Q: The target is the calponin-homology domain of the Arabidopsis thaliana kinesin-like protein KIN-14K.

Target sequence: KQGHQSLVEWLNETLPYLNLPWEASEEELRACLVDGTVLCNLLNQLSPGSMRMGGSFEPGCVNIERFLAAMDEMTLPRFEVSDLEQGDMIRVIQSLKALKASFS

Starting binder sequence: SELERIERLERELAESYERTVEDFLRGFAEIRRRFGGSAGGRRELARFVAAFRAAEREYIRRRDALARRRAAQ

A model of the two together, with the target as the first chain:
Amino acid sequence: KQGHQSLVEWLNETLPYLNLPWEASEEELRACLVDGTVLCNLLNQLSPGSMRMGGSFEPGCVNIERFLAAMDEMTLPRFEVSDLEQGDMIRVIQSLKALKASFS
Amino acid sequence: SELERIERLERELAESYERTVEDFLRGFAEIRRRFGGSAGGRRELARFVAAFRAAEREYIRRRDALARRRAAQ
Repeated sequence: KQGHQSLVEWLNETLPYLNLPWEASEEELRACLVDGTVLCNLLNQLSPGSMRMGGSFEPGCVNIERFLAAMDEMTLPRFEVSDLEQGDMIRVIQSLKALKASFS
Repeated sequence: SELERIERLERELAESYERTVEDFLRGFAEIRRRFGGSAGGRRELARFVAAFRAAEREYIRRRDALARRRAAQ
């Protein structure tokens, strides 16, 4: 049983343009997140003005690092850029679940 | 098989870490609720966060050890 379906639902609610399938796999989630713009947009939606817009004109690692710095500031569990790049999604999913819980 | 044992251990590790994160978030929220921004509260939160960071490092250590076992197959 996939333990991240409520996370996908929350992502779609928070950022409707994502339109992730209900049964999105870990790899589909990774592919969605890997350029970092979704992560930055998520923070801007949850806390408007908290960070500058992420952009596709910047390297994905820059956007991901901006997100991770914000997680550190909020004292929330983080992951590493390499986790997302290599598909080790355990910490990525837990970090996002923690973010969800923080704004719930 | 060894691969089956490794996969079971990886699942168990992931499940254990999930519980650790859940426990951390619950405790963090409780400490913030009970102590707010007091100096004692900040100190208690700092210790709690440090303990979680240590648990996170232990998870990484165990994950990497299992990855090395898998690579040896």

A: All structures and outcomes here are computed predictions, with no binding measurements behind them.

Q: Which binds more strongly, the starting binder or a mutant with leucine in place of Tyr17?

A: The starting binder is predicted to, so it stays the baseline. Neither has a reliable placement on the target, so contacts cannot explain this helix 1 result.

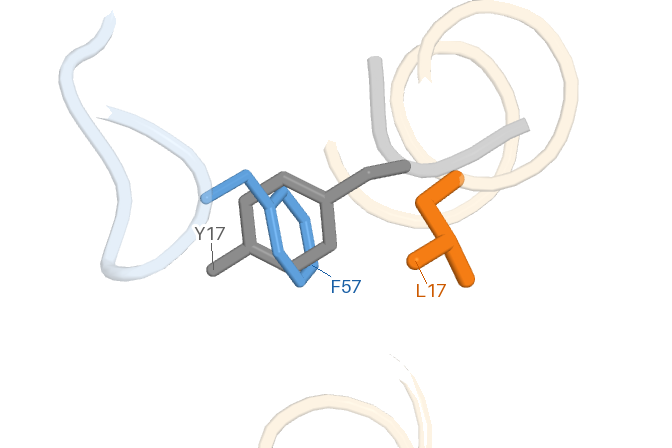
Leucine (orange) in place of Tyr17 (gray), with target Phe57 (blue) and the old binder overlaid on the new pose. These views use one predicted model apiece and draw its polar contacts as dashes; only those that persist from model to model count as bonds in the text.

Q: What would you expect from phenylalanine in place of Arg53, on helix 2?

A: Probably weaker binding. A charge gives way to an aromatic ring, but the placement remains too uncertain to say why that matters.

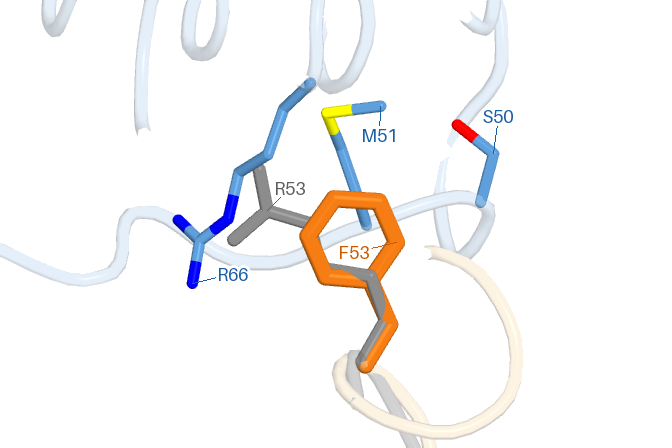
Phenylalanine in place of Arg53, with target Ser50, Met51 and Arg66, the old binder overlaid on the new pose.

Q: Is arginine in place of Glu18 beneficial, detrimental or neutral?

A: Detrimental, by prediction. This reverses a charge on helix 1, again with no dependable contacts to interpret.

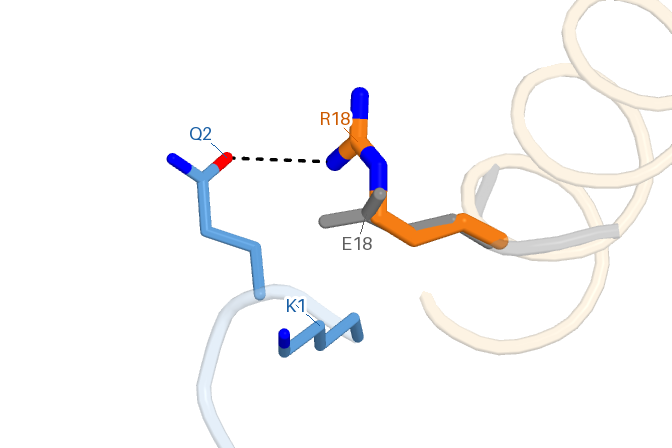
Arginine in place of Glu18, with target Lys1 and Gln2, the old binder overlaid on the new pose.

Q: How does valine in place of Ile60 rank against the baseline?

A: The mutant is predicted to bind far more strongly and becomes the baseline. The binder now has a well-defined position, with Val60 on helix 2 grazing target Arg91. The smaller side chain may let the helix settle, though so light a contact hardly explains the gain.

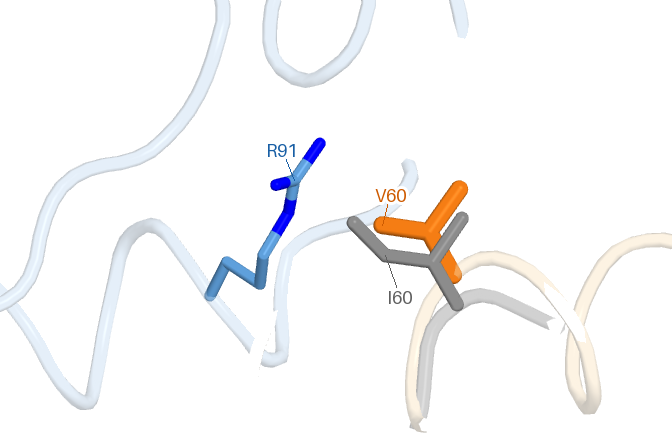
Valine in place of Ile60, with target Arg91.

Q: What happens with histidine in place of Phe24, lysine in place of Phe28 and arginine in place of Gly40?

A: Binding is expected to strengthen, and all three carry forward. On helix 1, Phe24 brushes target Thr75 and Phe28 rests against it. In their stead, His24 hydrogen-bonds to that threonine's backbone, while Lys28 bonds to its side chain and to the backbone of target Met74 and Thr75. Position 40, on helix 2, makes no lasting contact either way.

Binder Leu25 loses its packing against target Pro77, and binder Tyr59 and Arg63 lose a hydrogen bond and packing, respectively, with target Asp88. The new polar bonds may outweigh those losses, but no single mutation can take the credit.

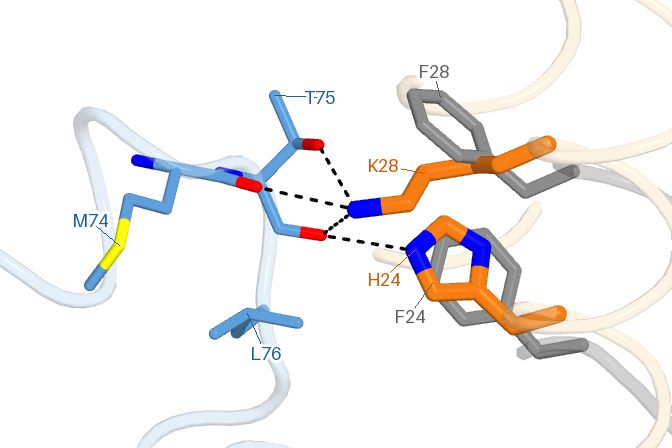
Lysine in place of Phe28 and histidine in place of Phe24, with target Met74, Thr75 and Leu76.

Q: Which label fits glutamate in place of Arg26: beneficial, detrimental or neutral?

A: Detrimental, as modelled. Neither residue at this helix 1 position holds onto the target, but binder His24 loses its bond to target Thr75, suggesting an indirect effect of the charge reversal.

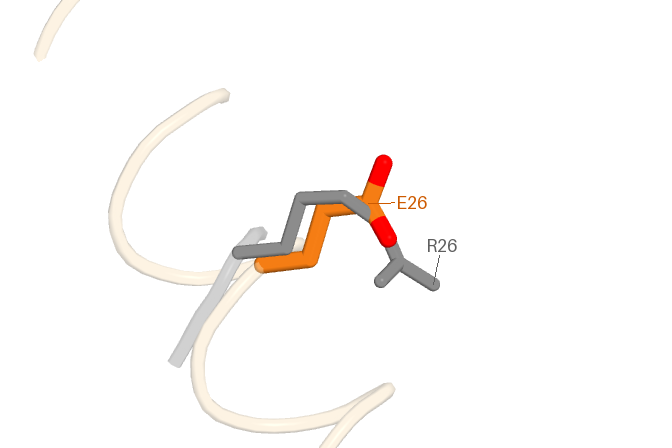
Glutamate in place of Arg26, with no target residue near enough to show.

Q: Which binds better, the baseline or a mutant with serine in place of Arg53?

A: The baseline, by a large predicted margin. Arg53 forms a salt bridge with target Asp72 and a hydrogen bond to the backbone of target Leu76. Serine presumably lacks the reach and charge for this, and the mutant has no reliable placement.

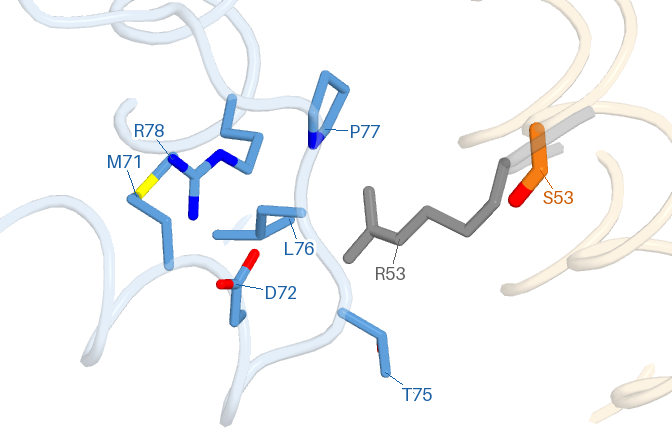
Serine in place of Arg53, with target residues including Asp72 and Leu76.

Q: What should isoleucine in place of Tyr17 do to binding?

A: It is expected to weaken it greatly. Tyr17 lies against target Arg91 and Gln94, and with isoleucine the binding position becomes uncertain. A branched side chain may be a poor substitute for a flat ring along those long side chains.

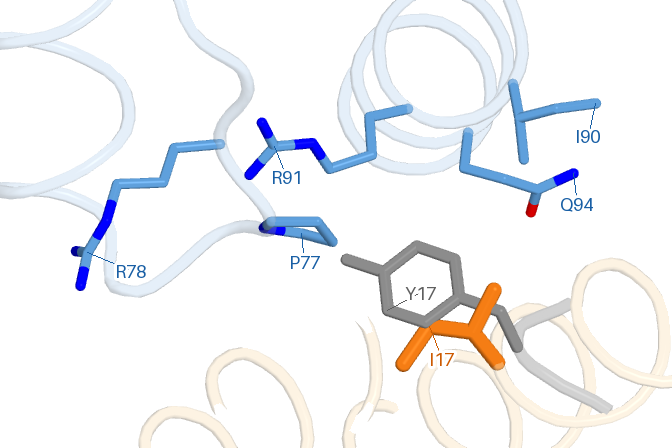
Isoleucine in place of Tyr17, overlaid on the baseline pose, with target Ile90, Arg91 and Gln94.

Q: How would you classify glutamate in place of Tyr17?

A: As strongly detrimental in the prediction. Glutamate could in principle pair with target Arg91, yet no convincing arrangement emerges. Opposite charge apparently cannot replace the ring's packing.

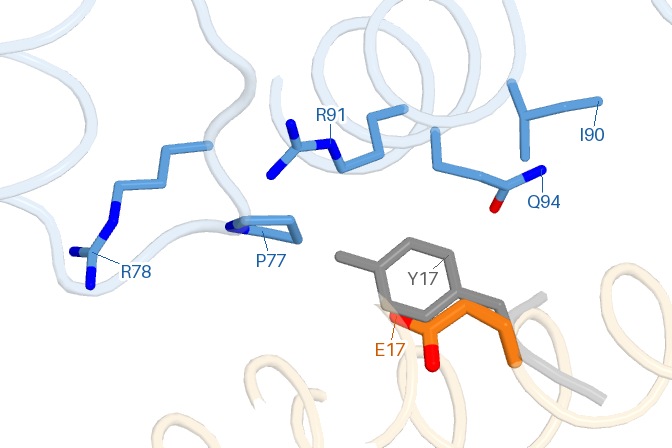
Glutamate in place of Tyr17, overlaid on the baseline pose, with target Ile90, Arg91 and Gln94.

Q: How does a mutant rank with leucine in place of Tyr17, leucine in place of Val21 and tyrosine in place of Lys28?

A: Far below the baseline in predicted binding. It alters the ring against target Arg91 and Gln94, the valine against target Pro77 and the lysine bonded to target Met74 and Thr75. The placement becomes unreliable, and this mutant alone cannot apportion the blame.

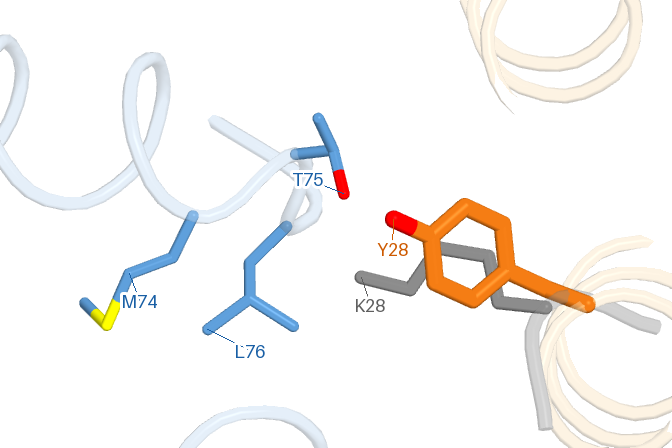
Tyrosine in place of Lys28, overlaid on the baseline pose, with target Met74, Thr75 and Leu76.

Q: What effect, if any, would leucine in place of Phe48 have?

A: Stronger binding is predicted, and this becomes the baseline. Neither side chain at this helix 2 position keeps contact with the target, so the interface offers no explanation. Leucine might improve the binder's own packing.

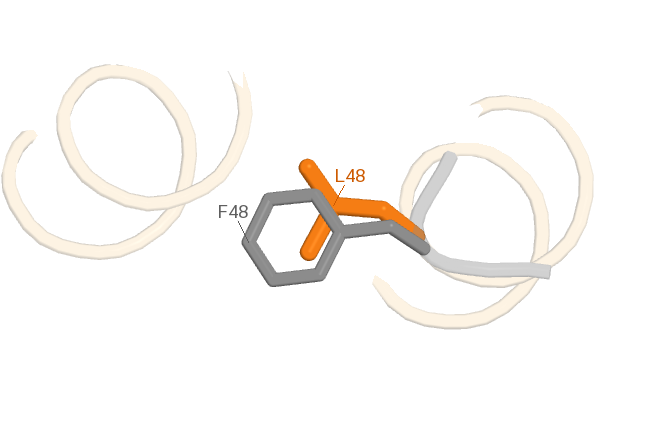
Leucine in place of Phe48, with no target residue near enough to show.

Q: Is leucine in place of Val21, on its own, helpful, harmful or neutral?

A: Very harmful, as computed. Val21 on helix 1 sits against target Pro77, whereas the mutant finds no clear position. The fit may be too snug for a longer side chain.

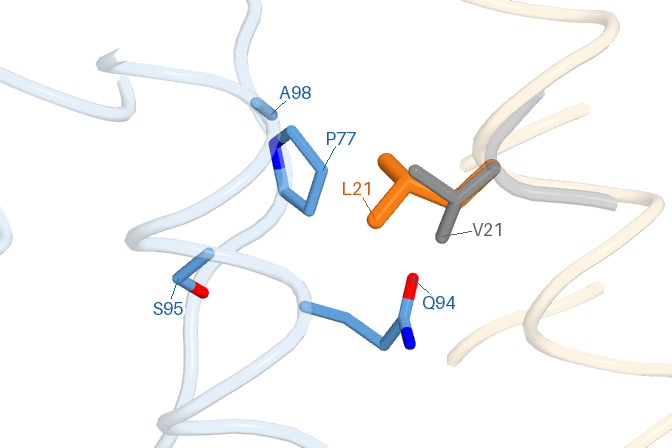
Leucine in place of Val21, overlaid on the baseline pose, with target Pro77, Gln94 and Ala98.

Q: Which is stronger, the baseline or a mutant with just tyrosine in place of Lys28?

A: The baseline is predicted to be far stronger. Tyrosine only skims target Met74 and Thr75, losing lysine's hydrogen bonds. A flexible chain ending in an amine probably suits the oxygens there better than a rigid ring.

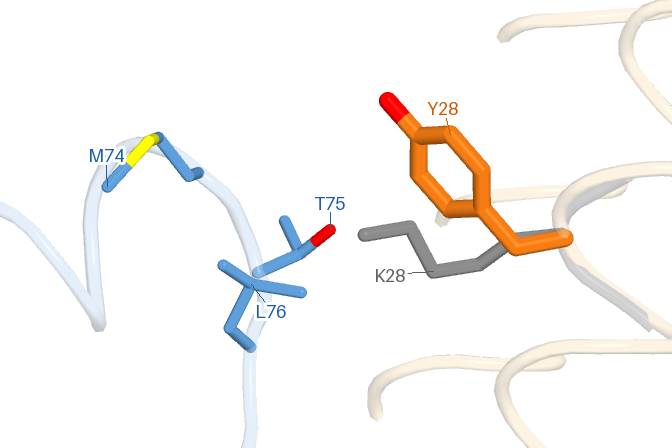
Tyrosine in place of Lys28, with target Met74, Thr75 and Leu76.

Q: What do you expect of tryptophan in place of Arg53?

A: Much weaker predicted binding. Arginine's links to target Asp72 and Leu76 give way to an uncertain placement. Since small and aromatic replacements both fare worse, charge and hydrogen bonding likely matter more than bulk.

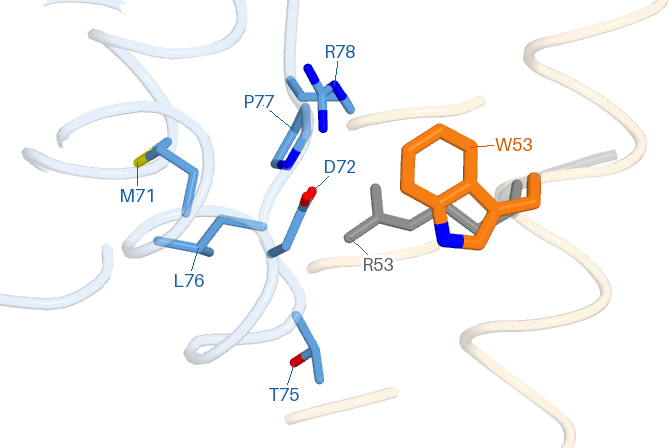
Tryptophan in place of Arg53, overlaid on the baseline pose, with target Asp72 and Leu76.

Q: What label does glutamine in place of Lys28 get?

A: Strongly detrimental, by prediction. Glutamine still bonds to the backbone and side chain of target Thr75 but misses the backbone of target Met74. That bond, lysine's positive charge or both may be important.

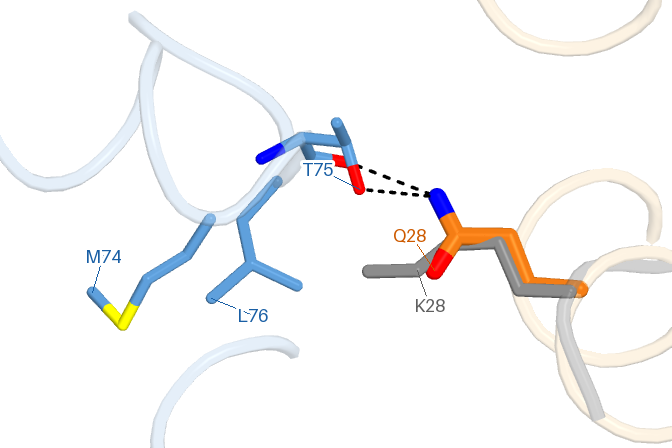
Glutamine in place of Lys28, with target Met74, Thr75 and Leu76.

Q: How does the baseline compare with a mutant carrying aspartate in place of Glu18, phenylalanine in place of Leu25 and asparagine in place of Glu56?

A: The baseline is modelled as binding far more strongly. Its Glu18 leans on target Gln94, its Leu25 meets target Ala98, and its Glu56, on helix 2, bonds to the backbone of target Arg78.

The mutant sits differently. Its Asp18 hydrogen-bonds to target Gln94 and forms a salt bridge with target Lys97, its Phe25 meets target Ser104, and its Asn56 bonds to the backbone of target Thr75 while touching target Pro77. New contacts evidently need not make a better interface, though the three effects cannot be separated.

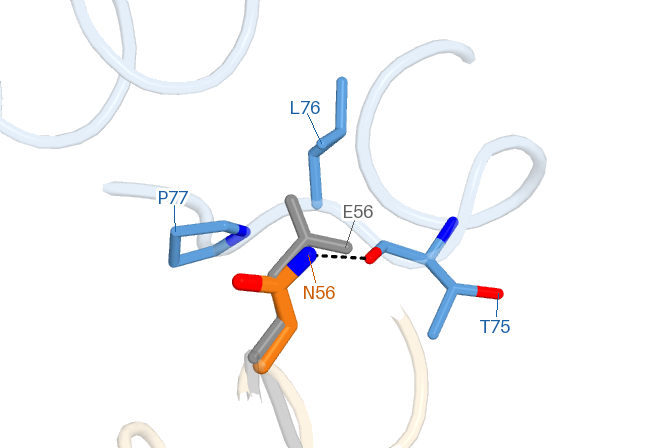
Asparagine in place of Glu56, with target Thr75, Leu76 and Pro77, the old binder overlaid on the new pose.

Q: What would tyrosine in place of Arg63 do?

A: It is expected to weaken binding sharply. Arg63 on helix 2 forms salt bridges with target Asp83 and Asp88, despite the like charge of target Arg91 nearby. Tyrosine instead rests against target Ile90, which seems poor compensation.

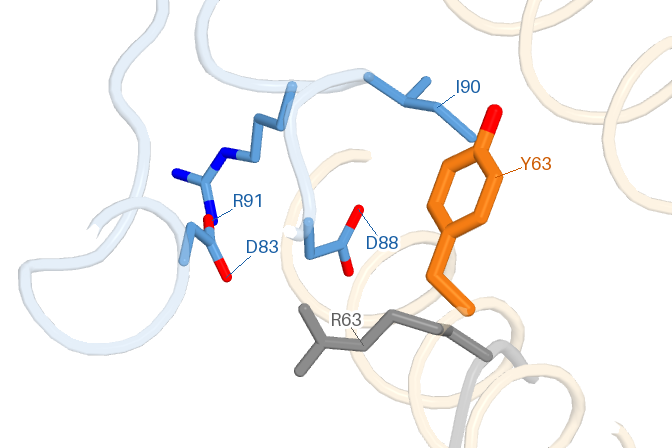
Tyrosine in place of Arg63, with target Asp83, Asp88, Ile90 and Arg91.

Q: Which design ranks best overall?

A: The one carrying His24, Lys28, Arg40, Leu48 and Val60. It is predicted to bind far better than the starting binder, with a confidently modelled interface.

Its sequence: SELERIERLERELAESYERTVEDHLRGKAEIRRRFGGSARGRRELARLVAAFRAAEREYVRRRDALARRRAAQ

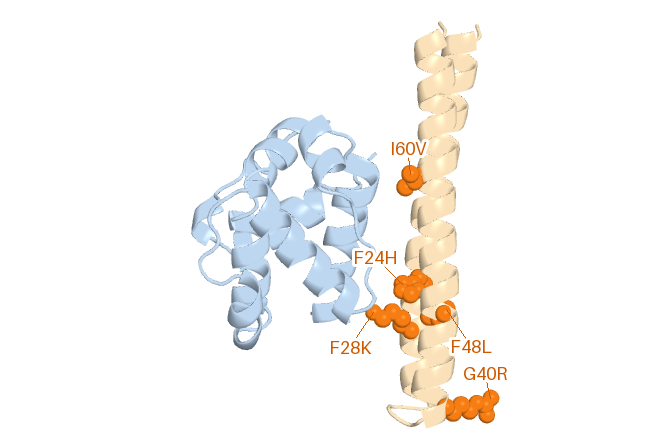
The final complex, with the target pale blue, the binder pale orange and side chains that differ from the start as orange spheres.

Q: What does this target want from a binder?

A: The predictions favor long, positive side chains at three binder positions: Lys28 for target Met74 and Thr75, Arg53 for target Asp72 and Leu76, and Arg63 for target Asp83 and Asp88. They also favor the ring of binder Tyr17 against target Arg91 and Gln94, and compact binder Val21 against target Pro77.

Binder His24 and Glu56 add hydrogen bonds to the target's loop backbone, while binder Ala14, Glu18, Leu25, Val49, Phe52 and Tyr59 supply packing, though their individual importance is less clear. Valine is preferred to isoleucine at binder position 60, and leucine to phenylalanine at 48, despite little or no target contact.

The predictions argue against trading the binder's three positive anchors for aromatic or neutral polar residues, replacing its Tyr17 with an aliphatic or acidic one, enlarging its Val21 or reversing the charge of its Arg26.